# Mutational analysis of a minibinder against the ZSCAN22 SCAN box domain

The target was the SCAN box domain of human zinc finger and SCAN domain-containing protein 22.

Target sequence: RLRFRHFRYEEASGPHEALAHLRALCCQWLQPEAHSKEQILELLVLEQFLGALPPEIQAWVGAQSPKSGEEAAVLVEDLTQVL

Starting binder sequence: ESAFSRPIAELARMFLERADEYPDDERARQLKADMEAALREPDPDIRSELLQSYMRQFIAWFREYKRREAAAQ

A model of the two together, with the target as the first chain:
């Protein structure tokens, strides 16, 4: 997941290598042979939700290690009530 | 985790400002003092862990405070 999150096109030797590397990172992260479609959907939603947050909120929420998008949303709600 | 240290410290300072809105509340004053002390910790990983702990406590206190405030209306 960290390697997927930090993928950089410019570090690859062209577009075909970039695509192959990204595909491998997705498989390492999502493990489609071990997860259901619903589990993969939840992982994708959570990753995108965290990435869409303002940097300081993302840092707080990420540090709490939420297991789902719903858990992450509750954390954001609780934090923003104080801010 | 040094990657979280700077953004967490930024949030902590916003919490200090919120705490200043409740100068007569003993718990808010204590948590403010705790977070101020944590901000002075030189080790960024220890600082982050202390701040996260106190910030969780402040969030819990704030929810309870607002619950009591609503009940008094």
């Amino acid at each position: 997941r960290l390697r997927f999150r930090h993928f950089r096109y410019e570090e690859a030797s062209g577009p075909h290598e970039a695509l192959a590397h990204l595909r491998a990172l997705c498989c390492q992260w999502l493990q489609p042979e071990a997860h259901s479609k619903e589990q993969i959907l939840e992982l994708l939603v959570l990753e995108q939700f965290l990435g869409a947050l303002p940097p300081e909120i993302q840092a707080w929420v990420g540090a709490q290690s939420p297991k789902s998008g719903e858990e992450a949303a509750v954390l954001v709600e609780d934090l923003t009530q104080v801010l | 985790e040094s990657a979280f240290s700077r953004p967490i410290a930024e949030l902590a300072r916003m919490f200090l400002e919120r705490a200043d809105e409740y100068p007569d509340d003993e718990r808010a004053r204590q948590l403010k003092a705790d977070m101020e002390a944590a901000l002075r910790e030189p080790d960024p990983d220890i600082r982050s862990e202390l701040l996260q702990s106190y910030m969780r406590q402040f969030i819990a206190w704030f929810r309870e405070y607002k619950r009591r405030e609503a009940a008094a209306q």

All structures and changes in binding were computed, not measured.

## 1. F4→A/M14→Y/R56→I

In the starting binder, which served as the first reference, F4 lay against target A59 and A63, and M14 against target L83. Binder R56 rested on target W60 and hydrogen-bonded to target Q64. With these mutations, the binder ended up with slightly worse predicted binding.

Y14 still met target L83, but A4 and I56 only grazed the target. Binder Q52 and I59 also lost target W60 and L79, respectively. Reduced packing may explain the decline, although no mutation could be singled out.

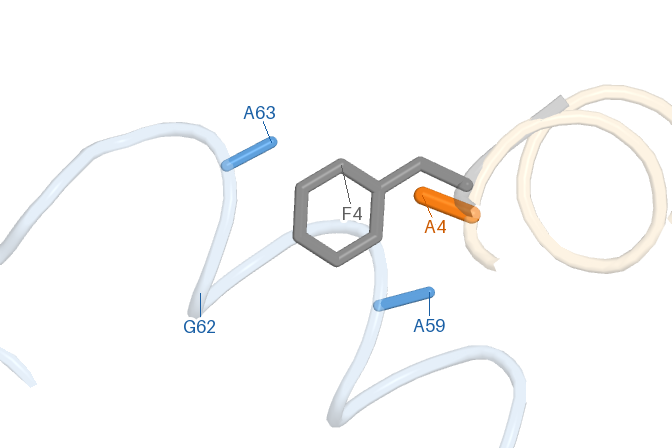
Binder F4→A beside target A59, G62 and A63, with the old side chain in gray, the new one in orange and target residues in blue. In every panel, a dashed line is a polar contact in that particular model; only those that persist from model to model count as bonds in the text.

## 2. R18→K/R56→K/F62→L

Binder R18 contacted target V82 and hydrogen-bonded to the backbone of target V82 and L83. R56 engaged target W60 and Q64, while F62 covered target Q81 and V82. Once these mutations were in the sequence, predicted affinity was lower.

K56 preserved the arginine's interactions, but K18 lacked the backbone hydrogen bonds and L62 reached only target V82. Binder P7 and L11 also separated from target E56, and F15 from target L83. These small losses may have added up.

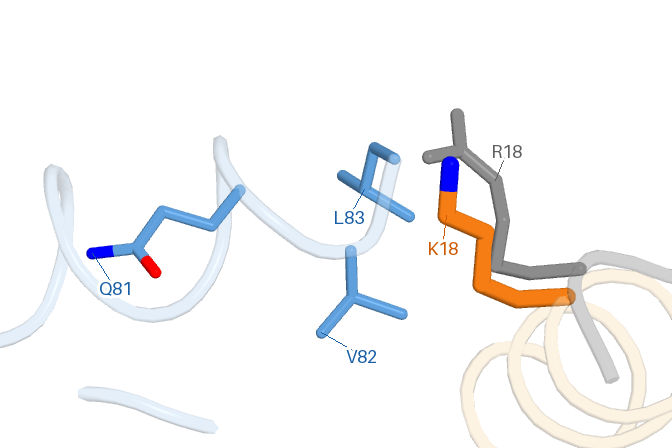
Binder R18→K beside target Q81, V82 and L83.

## 3. L11→F

L11, in binder helix 1, sat among target E56, L79 and L83. When it was replaced by phenylalanine, the reference was predicted to remain the better binder.

The mutant could not be placed reliably on the target, so its contacts offered no explanation. The rigid aromatic ring may have been too bulky for a site that accommodated leucine.

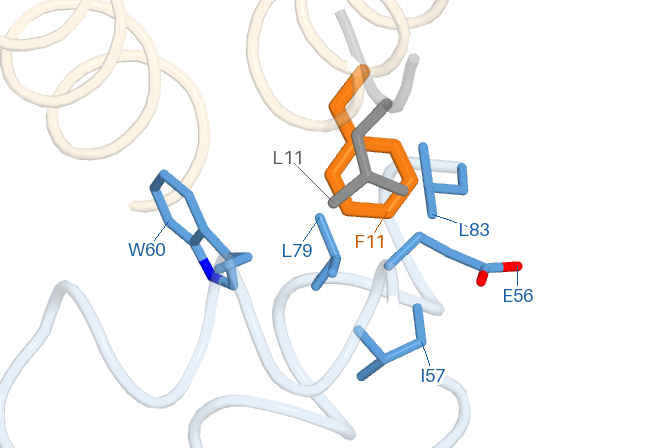
Binder L11→F among target E56, I57, W60, L79 and L83.

## 4. R18→V

This mutation replaced the binder arginine that touched target V82 and hydrogen-bonded to the backbone of target V82 and L83. With R18→V, the design was predicted to bind about as well as before, and the reference was kept.

V18 stayed against target V82 without hydrogen bonding, suggesting that those bonds contributed little net stability. Binder F4 also lost target A59 and A63, and L11 lost target L83, at no evident cost.

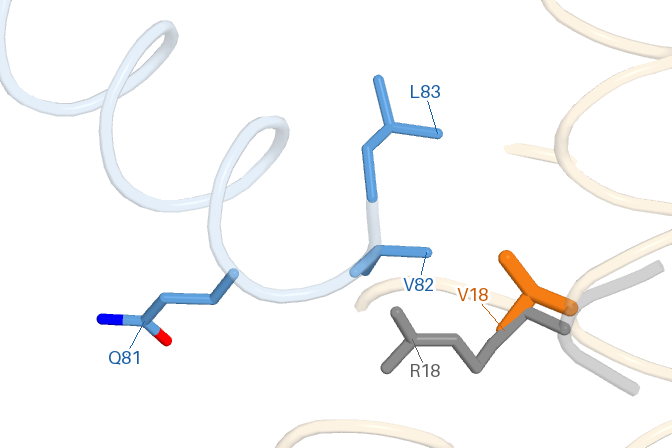
Binder R18→V near target Q81, V82 and L83.

## 5. P7→N

P7, early in binder helix 1, lay against target E56 and A59. Once P7→N was in the sequence, computed affinity was higher, and this mutant became the reference.

N7 contacted target P55 and E56, and binder E10 came to rest on target E56, while binder I59 drew away from target D78 and L79. Exchanging the constrained proline for a small polar residue may have let helix 1 settle more favorably.

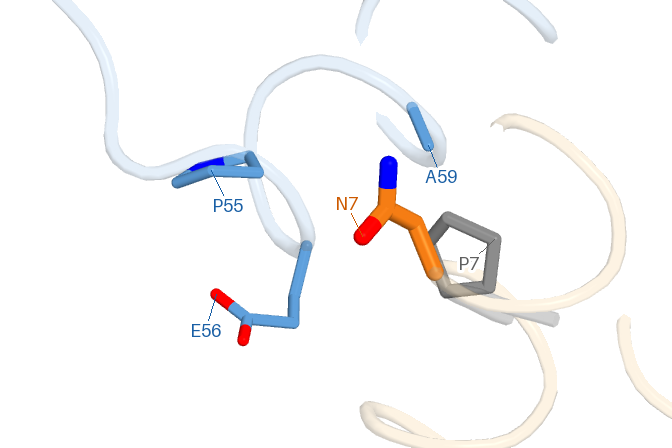
Binder P7→N beside target P55, E56 and A59.

## 6. R18→K

In the new reference, binder R18 touched target V82 and hydrogen-bonded to its backbone. When R18→K was introduced alone, the mutant matched the reference in predicted binding and was not carried forward.

K18 kept the packing but not the hydrogen bond. As with valine, a nonpolar stretch of side chain against target V82 appeared to be sufficient.

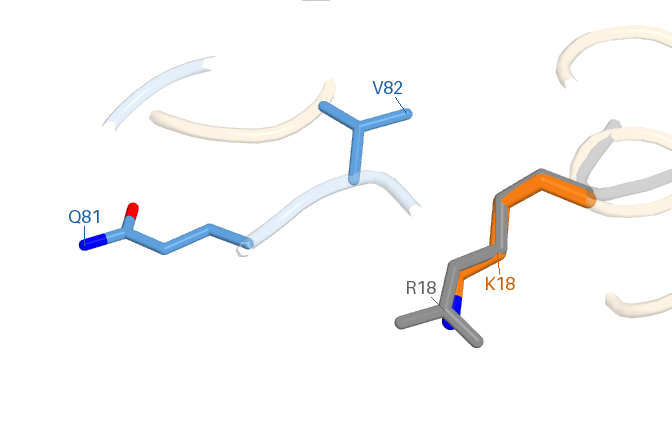
Binder R18→K next to target Q81 and V82.

## 7. R56→V

R56, in binder helix 3, lay on target W60 and hydrogen-bonded to target Q64. With R56→V, the design ended up binding worse in the prediction.

V56 scarcely reached either residue, and binder M55 also lost target W60, although I59 regained target L79. Like isoleucine in mutant 1, the β-branched valine was probably too short to cover the tryptophan, and it offered no polar group to the glutamine.

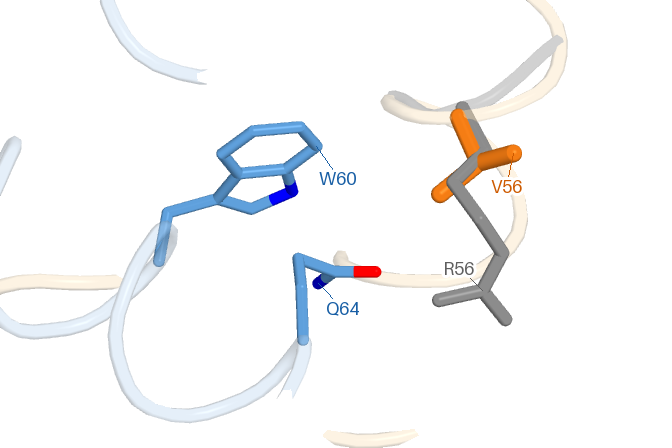
Binder R56→V beside target W60 and Q64.

## 8. M55→A

Binder M55 also rested against target W60. Once alanine took its place, predicted affinity was lower.

A55 made only marginal contact with the tryptophan, and binder N7 lost target E56. Renewed packing of binder I59 against target D78 and L79 did not appear to compensate. The long, flexible methionine probably buried indole surface that a methyl group left exposed.

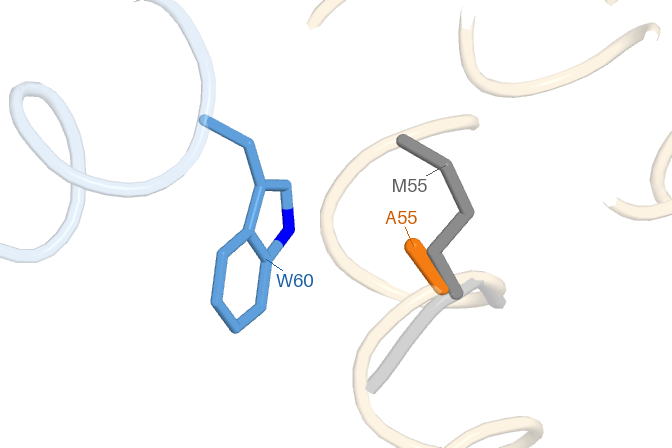
Binder M55→A next to target W60.

## 9. F15→V

Binder F15 spanned the hydrophobic patch formed by target L79, V82 and L83. When F15→V was introduced, the mutant was predicted to roughly equal the reference, which was retained.

V15 reached only target V82. However, binder I59 gained packing against target D78 and L79, and binder R63 against target D78. Closer contact along helix 3 may have offset the loss of the ring.

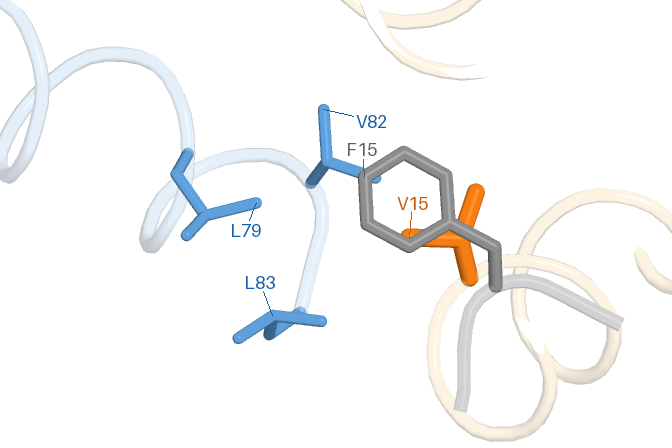
Binder F15→V beside target L79, V82 and L83.

## 10. E10→V/M14→W/I59→V

Binder E10 touched target E56, placing like charges close together. M14 contacted target L83, and I59 contacted target W60 and V82. With this combination, the binder ended up with slightly weaker modelled binding.

V10 kept the contact without the repulsion, W14 reached target E56 as well as L83, and V59 retained the isoleucine's partners. Binder L11, however, lost target E56 and L83. The tryptophan may have crowded it out, but the mutations were not tested separately.

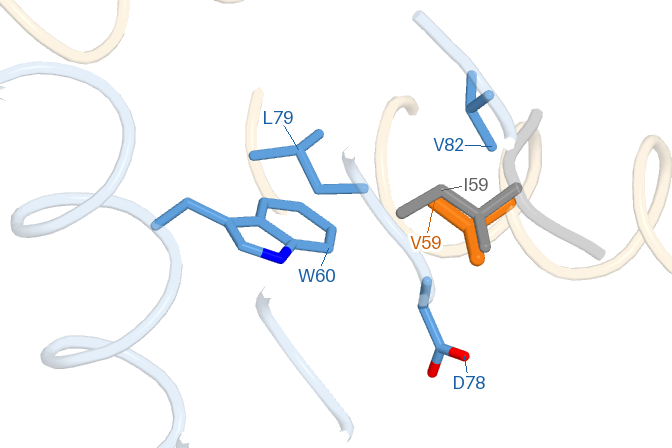
Binder I59→V among target W60, D78, L79 and V82.

## 11. L11→N

In the reference, binder L11 was surrounded by target E56, W60, L79 and L83. Once L11→N was in the sequence, computed affinity fell.

N11 touched target E56 and hydrogen-bonded to its backbone, but lost the hydrophobic partners. Binder N7 and E10 also parted from target P55 and E56, respectively, while helix 3 gained interactions with target Q64 and D78. Together with L11→F, this suggested that the site preferred a nonpolar side chain of about leucine's size.

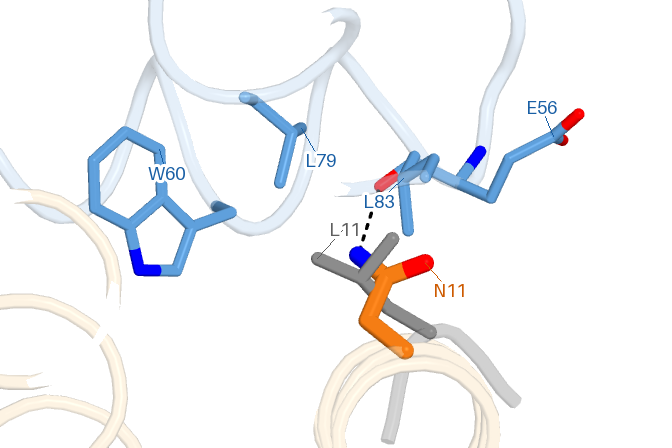
Binder L11→N among target E56, W60, L79 and L83.

## 12. I59→K

Binder I59 lay against target W60 and V82. When lysine was introduced, the mutant was predicted to slightly outperform the reference, and it became the new one.

K59 kept that packing and added a salt bridge to target D78. Its methylene groups apparently stood in for isoleucine while its amino group reached the carboxylate, an interaction unavailable to isoleucine or valine.

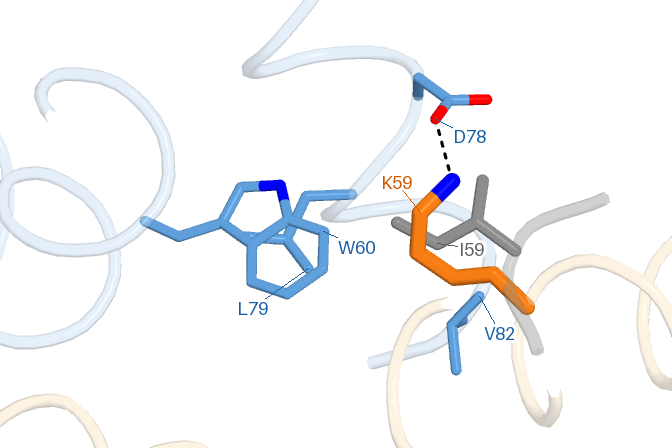
Binder I59→K among target W60, D78, L79 and V82.

## 13. M14→R/R18→K/R63→K

Binder M14 now touched target E56 and L83. R18 contacted target V82 and hydrogen-bonded to the backbone of target V82 and L83, and R63 formed a salt bridge with target D78. With these mutations, the binder ended up with slightly better predicted binding, and all were carried into the reference.

R14 formed a salt bridge with target E56 while staying against target L83. K18 lay on target V82 and L83, and K63 preserved the pairing with target D78. The added salt bridge was a plausible source of the gain, since R18→K had earlier been neutral, but M14→R was not isolated.

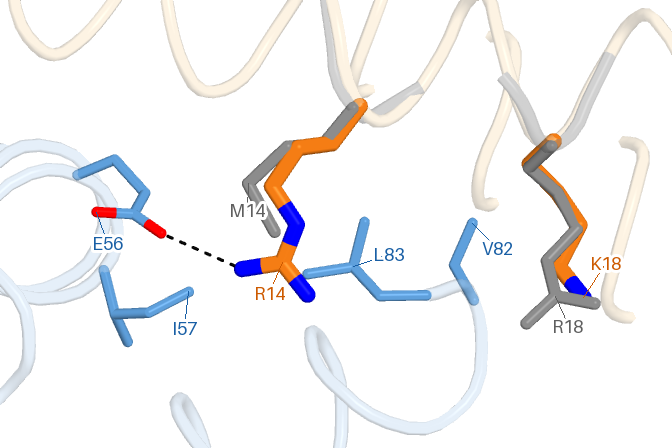
Binder M14→R/R18→K beside target E56, I57, V82 and L83.

## 14. N7→D

Binder N7 contacted target P55 and E56. Once N7→D was in the sequence, predicted affinity was essentially unchanged, and asparagine was retained.

D7 stayed against target P55 but left target E56, perhaps through charge repulsion. Binder K59 also lost its packing with target W60 and L79. Aspartate's similarity to asparagine in size and shape may have been enough to preserve the fit.

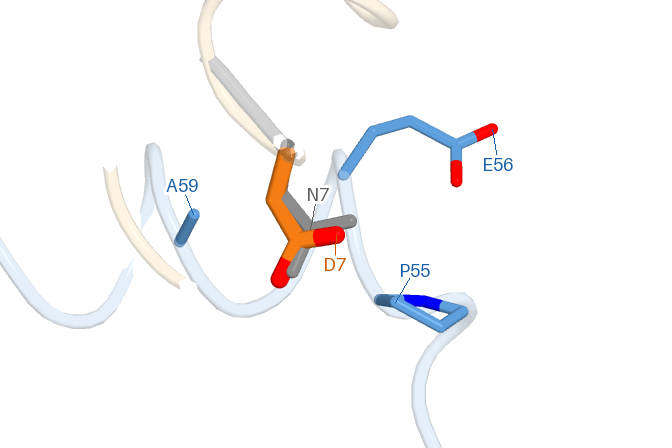
Binder N7→D near target P55, E56 and A59.

## 15. N7→A

This mutation removed the amide of binder N7, the residue lying against target P55 and E56. With alanine in place, the reference was predicted to remain the slightly better binder.

A7 only brushed target P55, E56 and A59. Binder Q52 lost target W60, and K59 traded packing with target W60 and L79 for packing with target D78. Asparagine and aspartate both reached target P55, whereas proline and alanine made little or no contact with it, which may account for the preferences at this position.

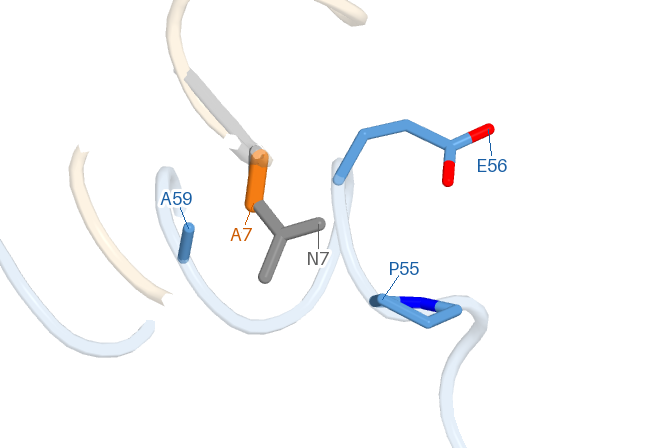
Binder N7→A near target P55, E56 and A59.

## Final design

The best design was mutant 13, which carried P7→N/M14→R/R18→K/I59→K/R63→K relative to the start. It was predicted to bind far better than the starting binder, and its interface was modelled with moderate confidence.

Final binder sequence: ESAFSRNIAELARRFLEKADEYPDDERARQLKADMEAALREPDPDIRSELLQSYMRQFKAWFKEYKRREAAAQ

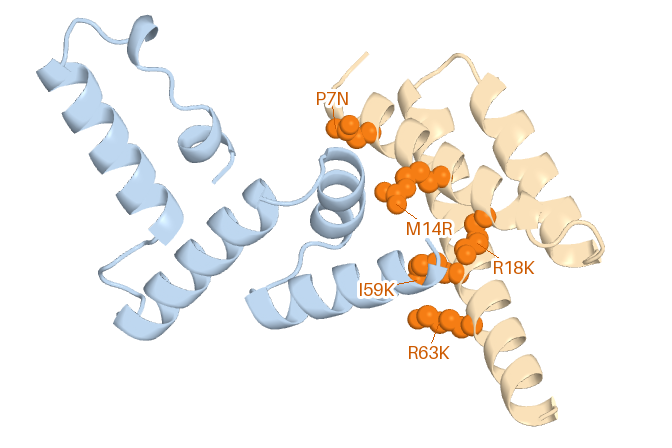
The final complex, with the target in pale blue, the binder in pale orange and side chains that differ from the start as orange spheres.

## Features favored by the predictions

The predictions favored nonpolar coverage of target W60, L79, V82 and L83 by binder helices 1 and 3. Single mutations pointed most clearly to a medium-sized aliphatic residue at binder position 11, and to long side chains at positions 55 and 56, here methionine and arginine, against target W60. Binder F15, K18, F58 and F62 surrounded target V82, although positions 15 and 18 each tolerated valine and F58 was never varied.

Around this core, the predictions favored a small polar residue at binder position 7 that reached target P55. They also favored long, positively charged side chains facing the target's acidic residues: binder K59 paired with target D78, as did K63, and R14 paired with target E56. Of these, only K59 was shown to help on its own, and only slightly.

The changes to avoid, according to the predictions, were a bulky aromatic or polar residue at binder position 11, proline or, less markedly, alanine at position 7, and short side chains at positions 55 and 56 that left target W60 poorly covered.